Q: The target is a DUF2294 family protein from Chloroflexota: MAQLQIVYLLRPGTQEQWRRLYQEVAESRREQFEESCRHMGITQVQVRLVQMLHSDLMLMTLHTREPQKTLQELASAERPFERWLRAQLQGLLGWNVQDVVTGLLDSQGDLIFTWSPKM

The starting minibinder has 67 residues: PFIIAKLLDEDDDEEDIRRKIMELGIEMARLILRELGIEDIDEEELMEYATEIAGILLRSYREARNQ

Structure prediction before any mutation:
């Protein structure tokens, strides 16, 4: 009933590594991934790699019935799969993943969380 | 490197969704250009880039909603 759209700016030349990561999630780690989604209230995930003129973007769309739970779990989950995924992301993005999650929770000009249950 | 996230309620009006997605596109475009070191951006060029990003985001939204 809600979608969390997440957009990442990718490092140049990492497109193949991202494809391999996504493939590992979908194949050899599929059960762990599906369990993680159940815990987070995520019912569908779409990942799209987008090539633009001067940058590559990754678009993640997370479909959720429980958007507040999903946001909280993204910030705090420490199951083995989430720890493994954070390690992969840190290697690919060069970020401390915990700093990224903290940035998602802080109301900075670069992060927009809008929850509007009212019409 | 950076990340931007936006929560979209599927019960909102289509006009409201398009507006929120365009806002996300504008912010993403501004951050990308800043990361690339471009400080003297033409507003028309910024809006073209933002519109391209927003179009991709809107298509992804509609695909996810219909599945």
């Amino acid at each position: 009933m809600a979608q969390l759209q997440i957009v990442y700016l990718l490092r140049p030349g990492t497109q193949e590594q991202w494809r391999r990561l996504y493939q590992e999630v979908a194949e050899s780690r599929r059960e762990q991934f599906e369990e993680s989604c159940r815990h987070m209230g995520i019912t569908q995930v779409q990942v799209r790699l987008v090539q633009m003129l001067h940058s590559d973007l990754m678009l993640m769309t997370l479909h959720t019935r429980e958007p507040q739970k999903t946001l909280q779990e993204l910030a705090s989950a420490e199951r083995p799969f989430e720890r493994w995924l954070r390690a992969q992301l840190q290697g690919l993005l060069g970020w401390n993943v915990q700093d990224v999650v903290t940035g998602l929770l802080d109301s900075q000009g670069d992060l927009i969380f809008t929850w509007s249950p009212k019409m | 490197p950076f990340i931007i996230a936006k929560l979209l309620d599927e019960d909102d009006d289509e006009e409201d969704i398009r507006r929120k997605i365009m806002e996300l596109g504008i912010e993403m475009a501004r951050l990308i250009l800043r990361e690339l070191g471009i400080e003297d951006i033409d507003e028309e060029e910024l809006m073209e880039y933002a519109t391209e990003i927003a179009g991709i985001l809107l298509r992804s939204y509609r695909e996810a909603r219909n599945q």

Where does it sit?

A: All structures and outcomes here are computed predictions, so real binding may differ. The binder's strand pairs, backbone to backbone, with the target strand running from Gln3 to Leu9. Its two helices cover the adjoining sheet, including target Arg48, Val50, Met52, Leu57 and Leu59. Each mutant is compared with the reference, the best design up to that point.

Q: What does S60L+Y61L do?

A: In the binder's second helix, Ser60 grazes the target sheet, while Tyr61 lies against target Gln3 and hydrogen-bonds to it through its backbone. The mutant is far less likely to bind, by the model. It has no reliable placement, so contacts cannot explain why, though leucine may be too bulky at position 60.

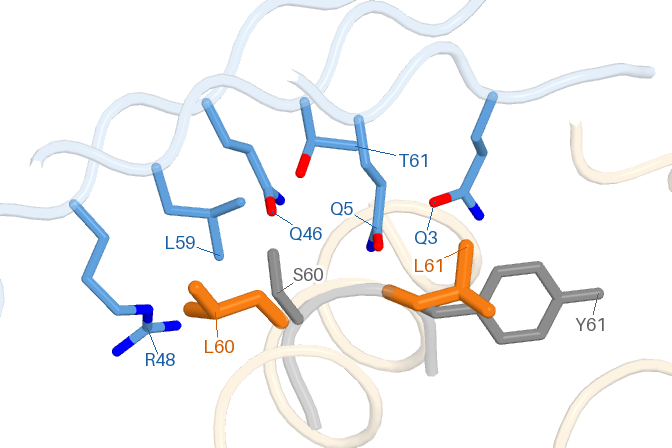
S60L+Y61L is overlaid on the earlier pose near target Gln3, Gln5 and Leu59, with old side chains gray, new ones orange and target residues blue. Throughout, dashed lines are the polar contacts of just the one model drawn; the discussion ignores those that don't recur across predictions.

Q: And L7I+E27D?

A: Leu7, on the binder's strand, touches target Ala2, Leu4 and Pro67; Glu27, in its first helix, has no steady contact. The pair is predicted to impair binding. Ile7 meets target Pro67 and Leu71, the pose shifts, and binder Glu10 loses its hydrogen bonds to target Gln3 and His63. Branching nearer the backbone may reseat the strand.

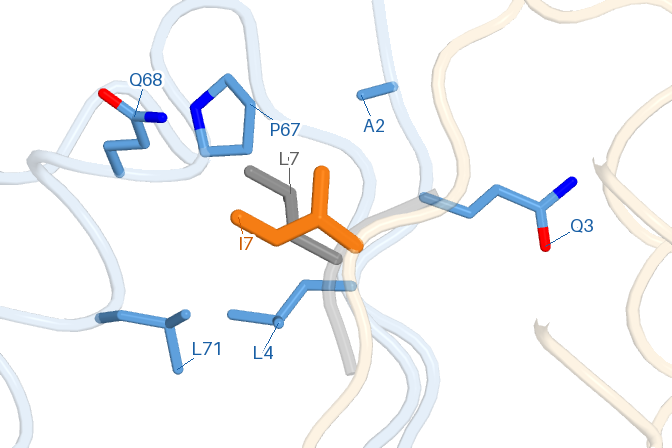
L7I is shown with target Ala2, Leu4, Pro67 and Leu71.

Q: What about P1S+S60A?

A: Binder Pro1 brushes target Leu9 and Leu93, and Ser60 skims the sheet. Predicted binding is about the same. Ser1 hydrogen-bonds to the backbone of target Leu93 and Ala60 stays in light contact, while binder Leu57 loses its packing against target Gln5. Gains and losses may cancel.

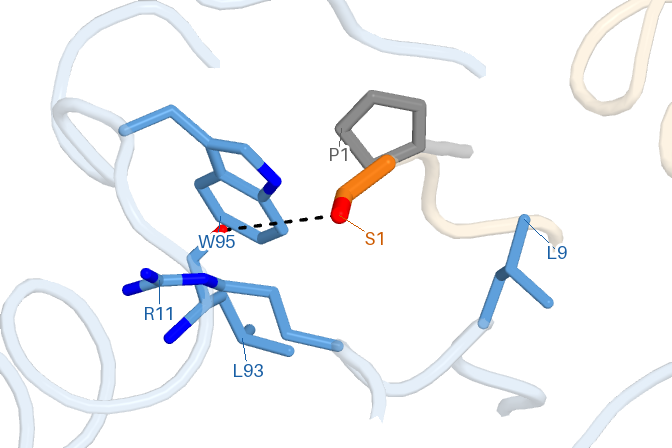
P1S is shown with target Leu9, Leu93 and Trp95.

Q: How does D16E+E27R fare?

A: Both positions lie in the binder's first helix, without steady target contacts. The swaps are predicted to improve binding, and this mutant becomes the reference. Neither new side chain finds a steady partner, so the contacts leave the gain unexplained.

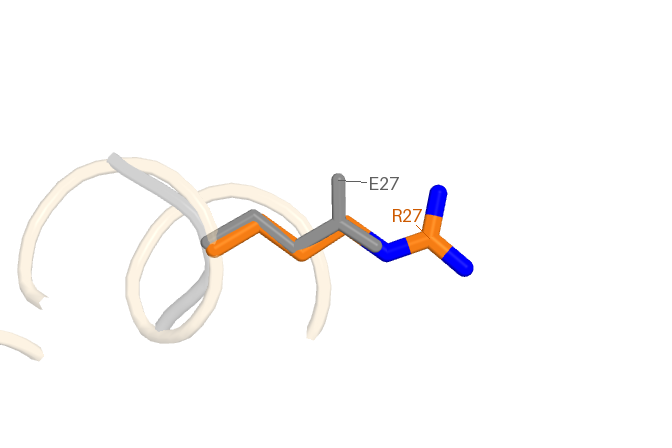
E27R is shown with no target residue close enough to draw.

Q: What happens with P1S+I56H?

A: Binder Pro1 now grazes target Leu93 and Trp95, and Ile56, in the second helix, rests on target Val50. By the model, this mutant is more likely to bind, and both swaps carry forward. Ser1 pairs its backbone with target Trp115, His56 reaches target Leu59 as well as Val50, and binder Arg59 meets target Arg48. The histidine ring may cover more of the sheet. P1S brings no net gain alongside S60A, which points toward His56 without isolating it.

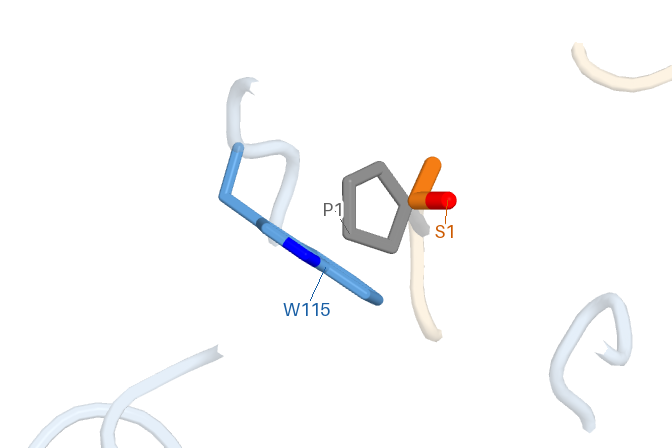
P1S is shown with target Trp115.

Q: And I53Y+Y61Q?

A: In the binder's second helix, Ile53 sits against target Met52 and Leu57, and Tyr61 against target Gln3. These swaps are predicted to impair binding severely. Tyr53 keeps only the methionine contact, and Gln61 hardly reaches its partner. Lost packing at either position could be responsible, although both mutants lacking Tyr61 fare badly.

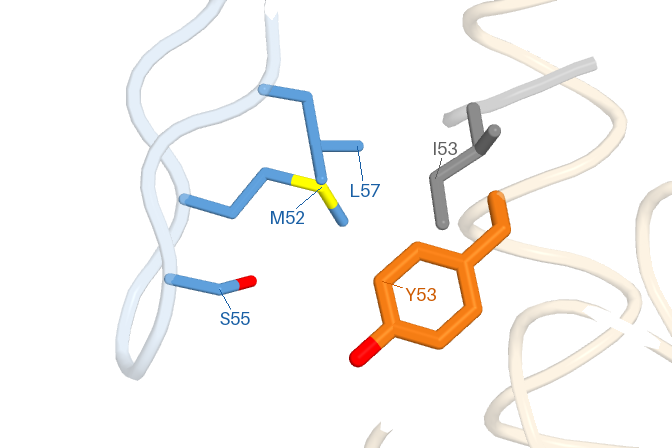
I53Y is shown with target Met52, Ser55 and Leu57.

Q: What does E10K+E63L do?

A: Glu10, in the loop after the binder's strand, pairs its backbone with target Met1 and hydrogen-bonds to target Gln3 and His63. Binder Glu63, in the second helix, forms a salt bridge with target Arg48. The model makes this mutant much less likely to bind. Lys10 merely touches target Met1, and Leu63 has no steady partner. Removing both carboxylates probably costs two polar anchors.

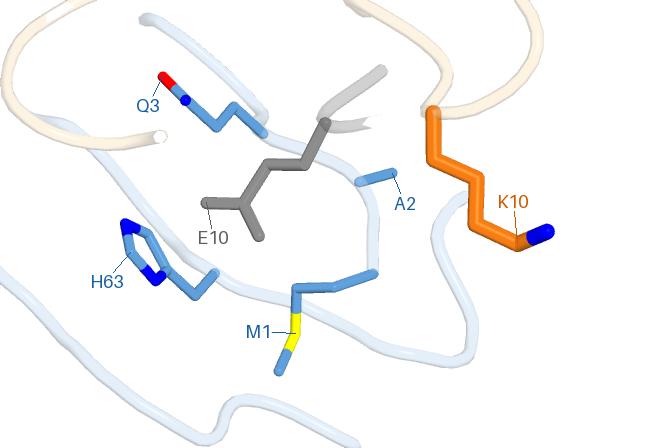
E10K is shown with target Met1, Gln3 and His63.

Q: What about R59E+R65N?

A: Both are in the binder's second helix, where Arg59 lies against the similarly charged target Arg48, and Arg65 brushes target Gln3 and His63. The pair is predicted to impair binding greatly. Glu59 does form a salt bridge with target Arg48, but Asn65 only grazes target Gln3, and binder Glu10 loses its bonds to target Gln3 and His63. That loss may outweigh the better charge match.

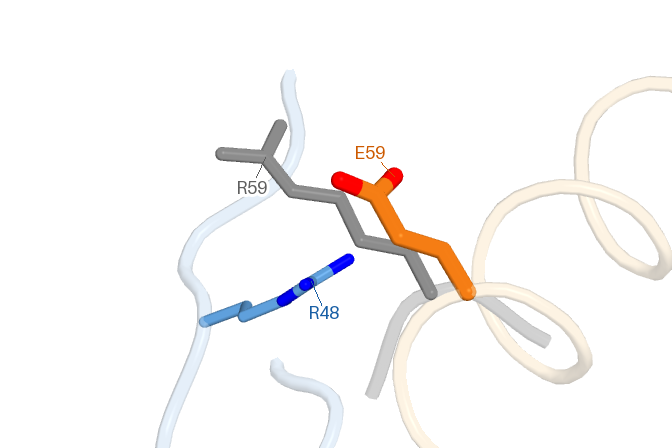
R59E is shown with target Arg48.

Q: How does F2N+L8I fare?

A: Binder Phe2, just before the strand, touches target Leu9 and Thr114. Leu8, within the strand, pairs with target Gln3 and leans on target Gln5. This mutant is far less likely to bind, by the model. Ile8 keeps those contacts, but Asn2 trades its packing for a backbone bond to target Leu9, and binder Ile3 loses target Ile6, Val100 and Phe113. Reduced hydrophobic burial is a plausible cause.

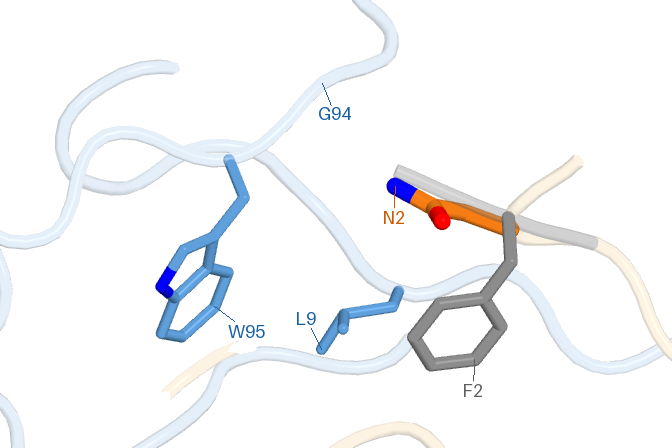
F2N is shown with target Leu9, Gly94 and Trp95.

Q: And I3D+E10F?

A: Ile3, on the binder's strand, nestles among target Ile6, Tyr8, Trp95, Val100 and Phe113, while Glu10 bonds to target Met1, Gln3 and His63. The swaps are predicted to impair binding sharply. Asp3 has no steady contact, probably because a charge suits that hydrophobic patch poorly. Phe10 keeps the backbone bond and touches the same neighbors, but its ring cannot replace the side-chain hydrogen bonds.

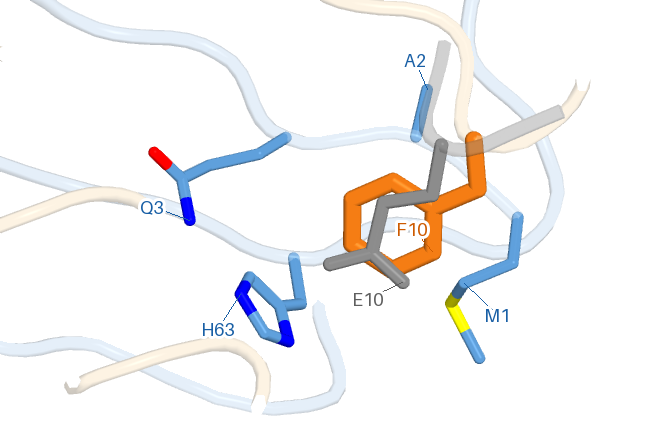
E10F is shown with target Met1, Ala2, Gln3 and His63.

Q: What happens with R27N+I32S?

A: In the reference's first helix, Arg27 now forms a salt bridge with target Asp110 and touches target Ile112, while Ile32 rests on target Leu57. The model finds the mutant about as likely to bind. Asn27 loses both contacts and Ser32 only skims the surface, but binder Leu24 and Leu33 reach target Val7 and His54, respectively, which may compensate.

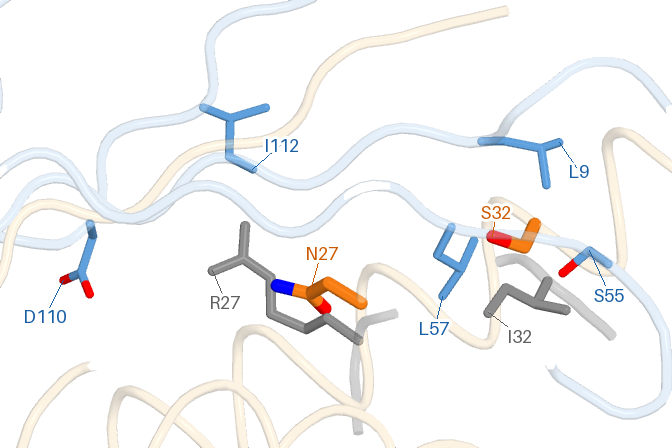
R27N+I32S is shown with target Leu9, Leu57, Asp110 and Ile112.

Q: What does I3H+L57V do?

A: Binder Ile3 occupies the hydrophobic patch around target Ile6 and Tyr8. Binder Leu57, in the second helix, touches target Gln5, Val7 and Leu59, with a backbone hydrogen bond to that glutamine. The pair is predicted to improve binding, making this the new reference. His3 keeps only target Ile6 and Tyr8, and Val57 touches target Gln5 and Leu59. Meanwhile binder Phe2, Leu24 and Leu31 gain target Trp95, Val7 and Leu9, respectively. The benefit may come from neighbors settling closer, and neither swap can be credited alone.

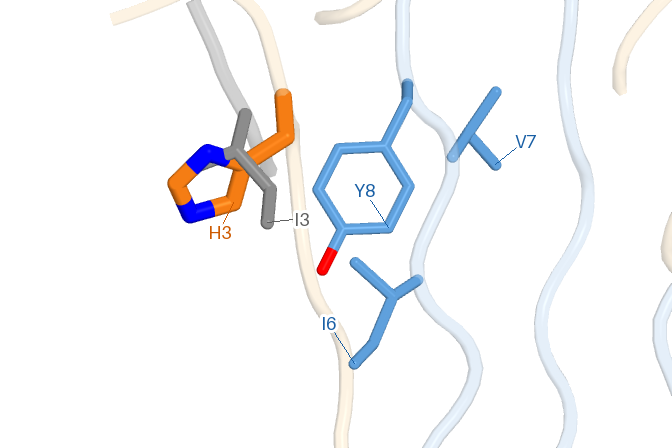
I3H is shown with target Ile6, Val7 and Tyr8.

Q: And D12L+L36R?

A: Binder Asp12 is a loop residue without a steady contact, and Leu36, in the first helix, touches target His54. Predicted binding is essentially unchanged. Leu12 finds no partner, and Arg36 keeps the histidine contact, perhaps because its long hydrocarbon stem can stand in for leucine.

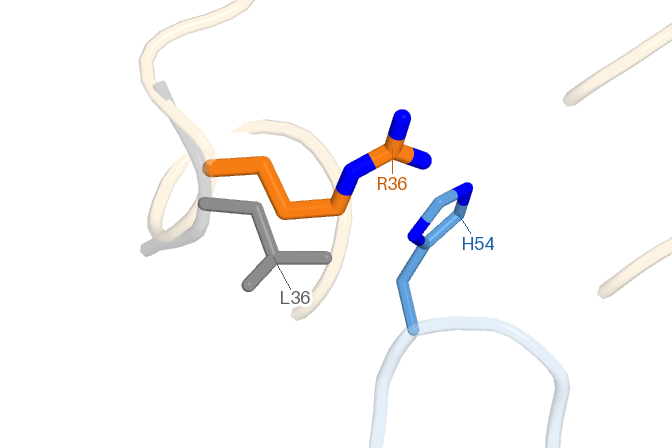
L36R is shown with target His54.

Q: What about D13S+L31I?

A: Asp13, in the same binder loop, has no steady partner, while Leu31, in the first helix, meets target Leu9. By the model, the mutant is about as likely to bind as the reference. Neither new residue holds a target contact, suggesting that the one at position 31 is dispensable.

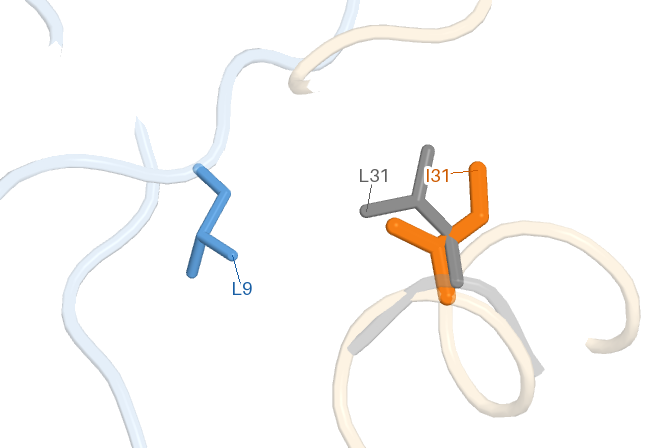
L31I is shown with target Leu9.

Q: How does F2A+E10D fare?

A: Binder Phe2 lies against target Leu9 and Trp95, and the Glu10 side chain bonds to target Gln3 and His63. The mutant is less likely to bind, by the model. Both positions keep their backbone bonds, but Ala2 loses the tryptophan and Asp10 loses both side-chain partners. Aspartate has the same charge as glutamate but seems too short to reach.

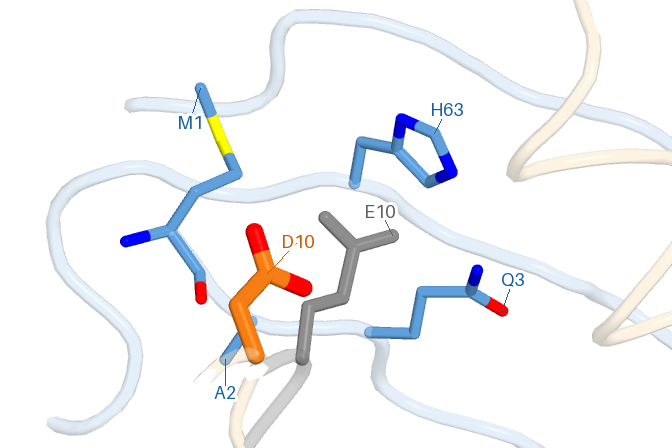
E10D is shown with target Met1, Gln3 and His63.

Q: What happens with L8Y+Y49H?

A: Binder Leu8 pairs with target Gln3, and Tyr49, in the second helix, touches target Met52 and hydrogen-bonds to target Ser55. These swaps are predicted to impair binding. Tyr8 keeps its pairing and adds contact with target Gln5, but His49 loses the serine bond, and binder Met28 and Leu31 lose target Leu9. Either the shorter ring at position 49 or the added bulk at position 8 could be responsible.

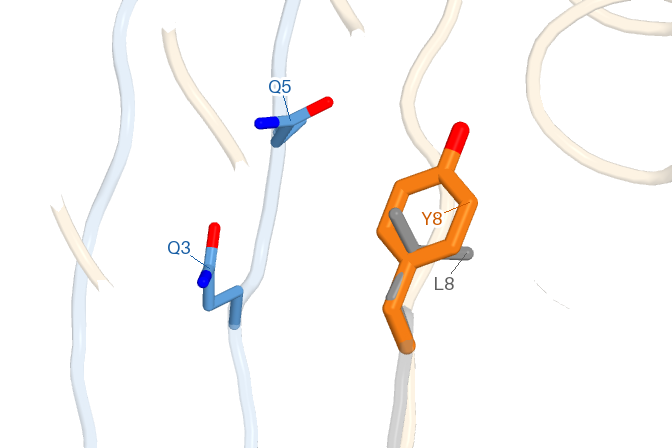
L8Y is shown with target Gln3 and Gln5.

Q: And H3D+L8P?

A: On the binder's strand, His3 touches target Ile6 and Tyr8, and Leu8 pairs with target Gln3. The model rates this mutant far less likely to bind. It adopts a different pose, with Asp3 just brushing target Leu111 and Pro8 out of steady contact. Proline lacks the backbone NH used in strand pairing, and aspartate again seems ill suited to the hydrophobic patch.

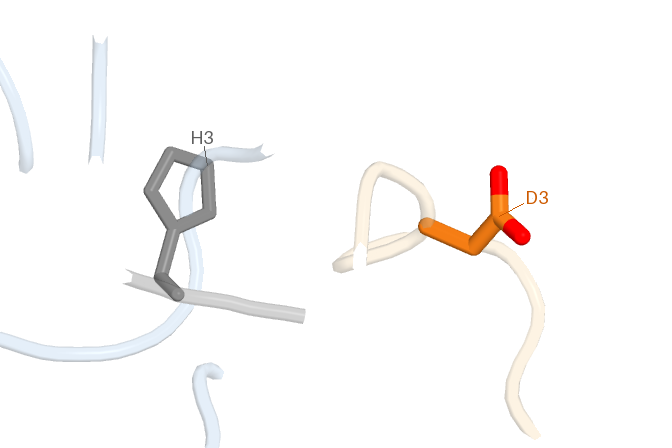
H3D is shown with no target residue close enough to draw.

Q: What does L36R+S60A do?

A: Binder Leu36 touches target His54, and Ser60 now hydrogen-bonds to target Arg48. The swaps are predicted to leave binding much as it is. Arg36 keeps its contact, while Ala60 gives up the bond and grazes the sheet, so small size may matter more there than the hydroxyl.

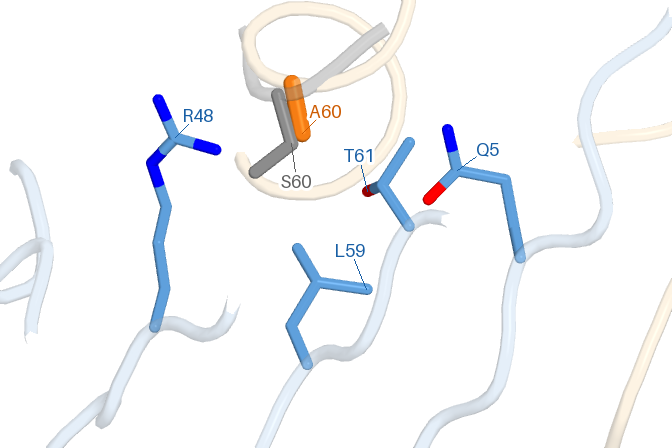
S60A is shown with target Gln5, Arg48, Leu59 and Thr61.

Q: Which design is best overall?

A: The one carrying P1S+I3H+D16E+E27R+I56H+L57V: SFHIAKLLDEDDDEEEIRRKIMELGIRMARLILRELGIEDIDEEELMEYATEIAGHVLRSYREARNQ

By the model, it is far more likely to bind than the starting design, and its interface is predicted with confidence.

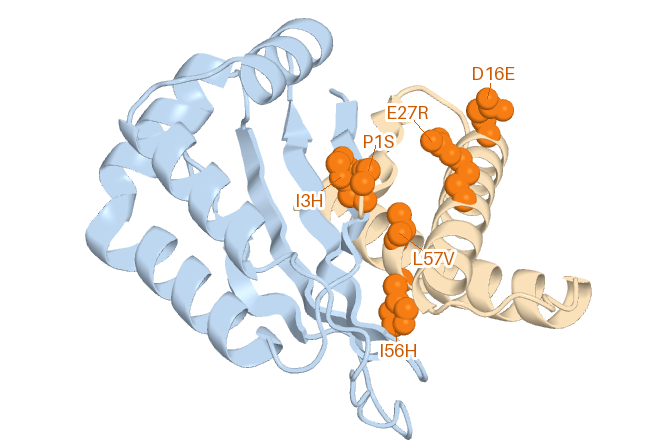
The final complex shows the target in pale blue and the binder in pale orange, with changed side chains as orange spheres.

Q: What does this target want from a binder?

A: The predictions favor an unbroken strand paired along target Gln3 to Leu9, held at both ends. At one end, binder Phe2 supplies an aromatic ring, and position 3 takes histidine or isoleucine against target Ile6 and Tyr8. At the other, binder Glu10 has the length and polarity to reach target Gln3 and His63; every mutant that loses those bonds fares worse. Between them, leucine is favored at binder positions 7 and 8.

Over the sheet, the predictions favor binder Tyr49 and Ile53 against target Met52, His56 against target Val50, Val57 against target Leu59, Tyr61 against target Gln3, and Glu63 opposite target Arg48, with a small residue at position 60. Binder positions 12, 13, 31, 32 and 36 appear more tolerant.

They disfavor aspartate at binder position 3, proline in the strand, and replacing Phe2, Glu10 or Tyr61, and an added salt bridge is no guarantee of a predicted gain. Because the swaps come in pairs, each single-position preference remains an inference.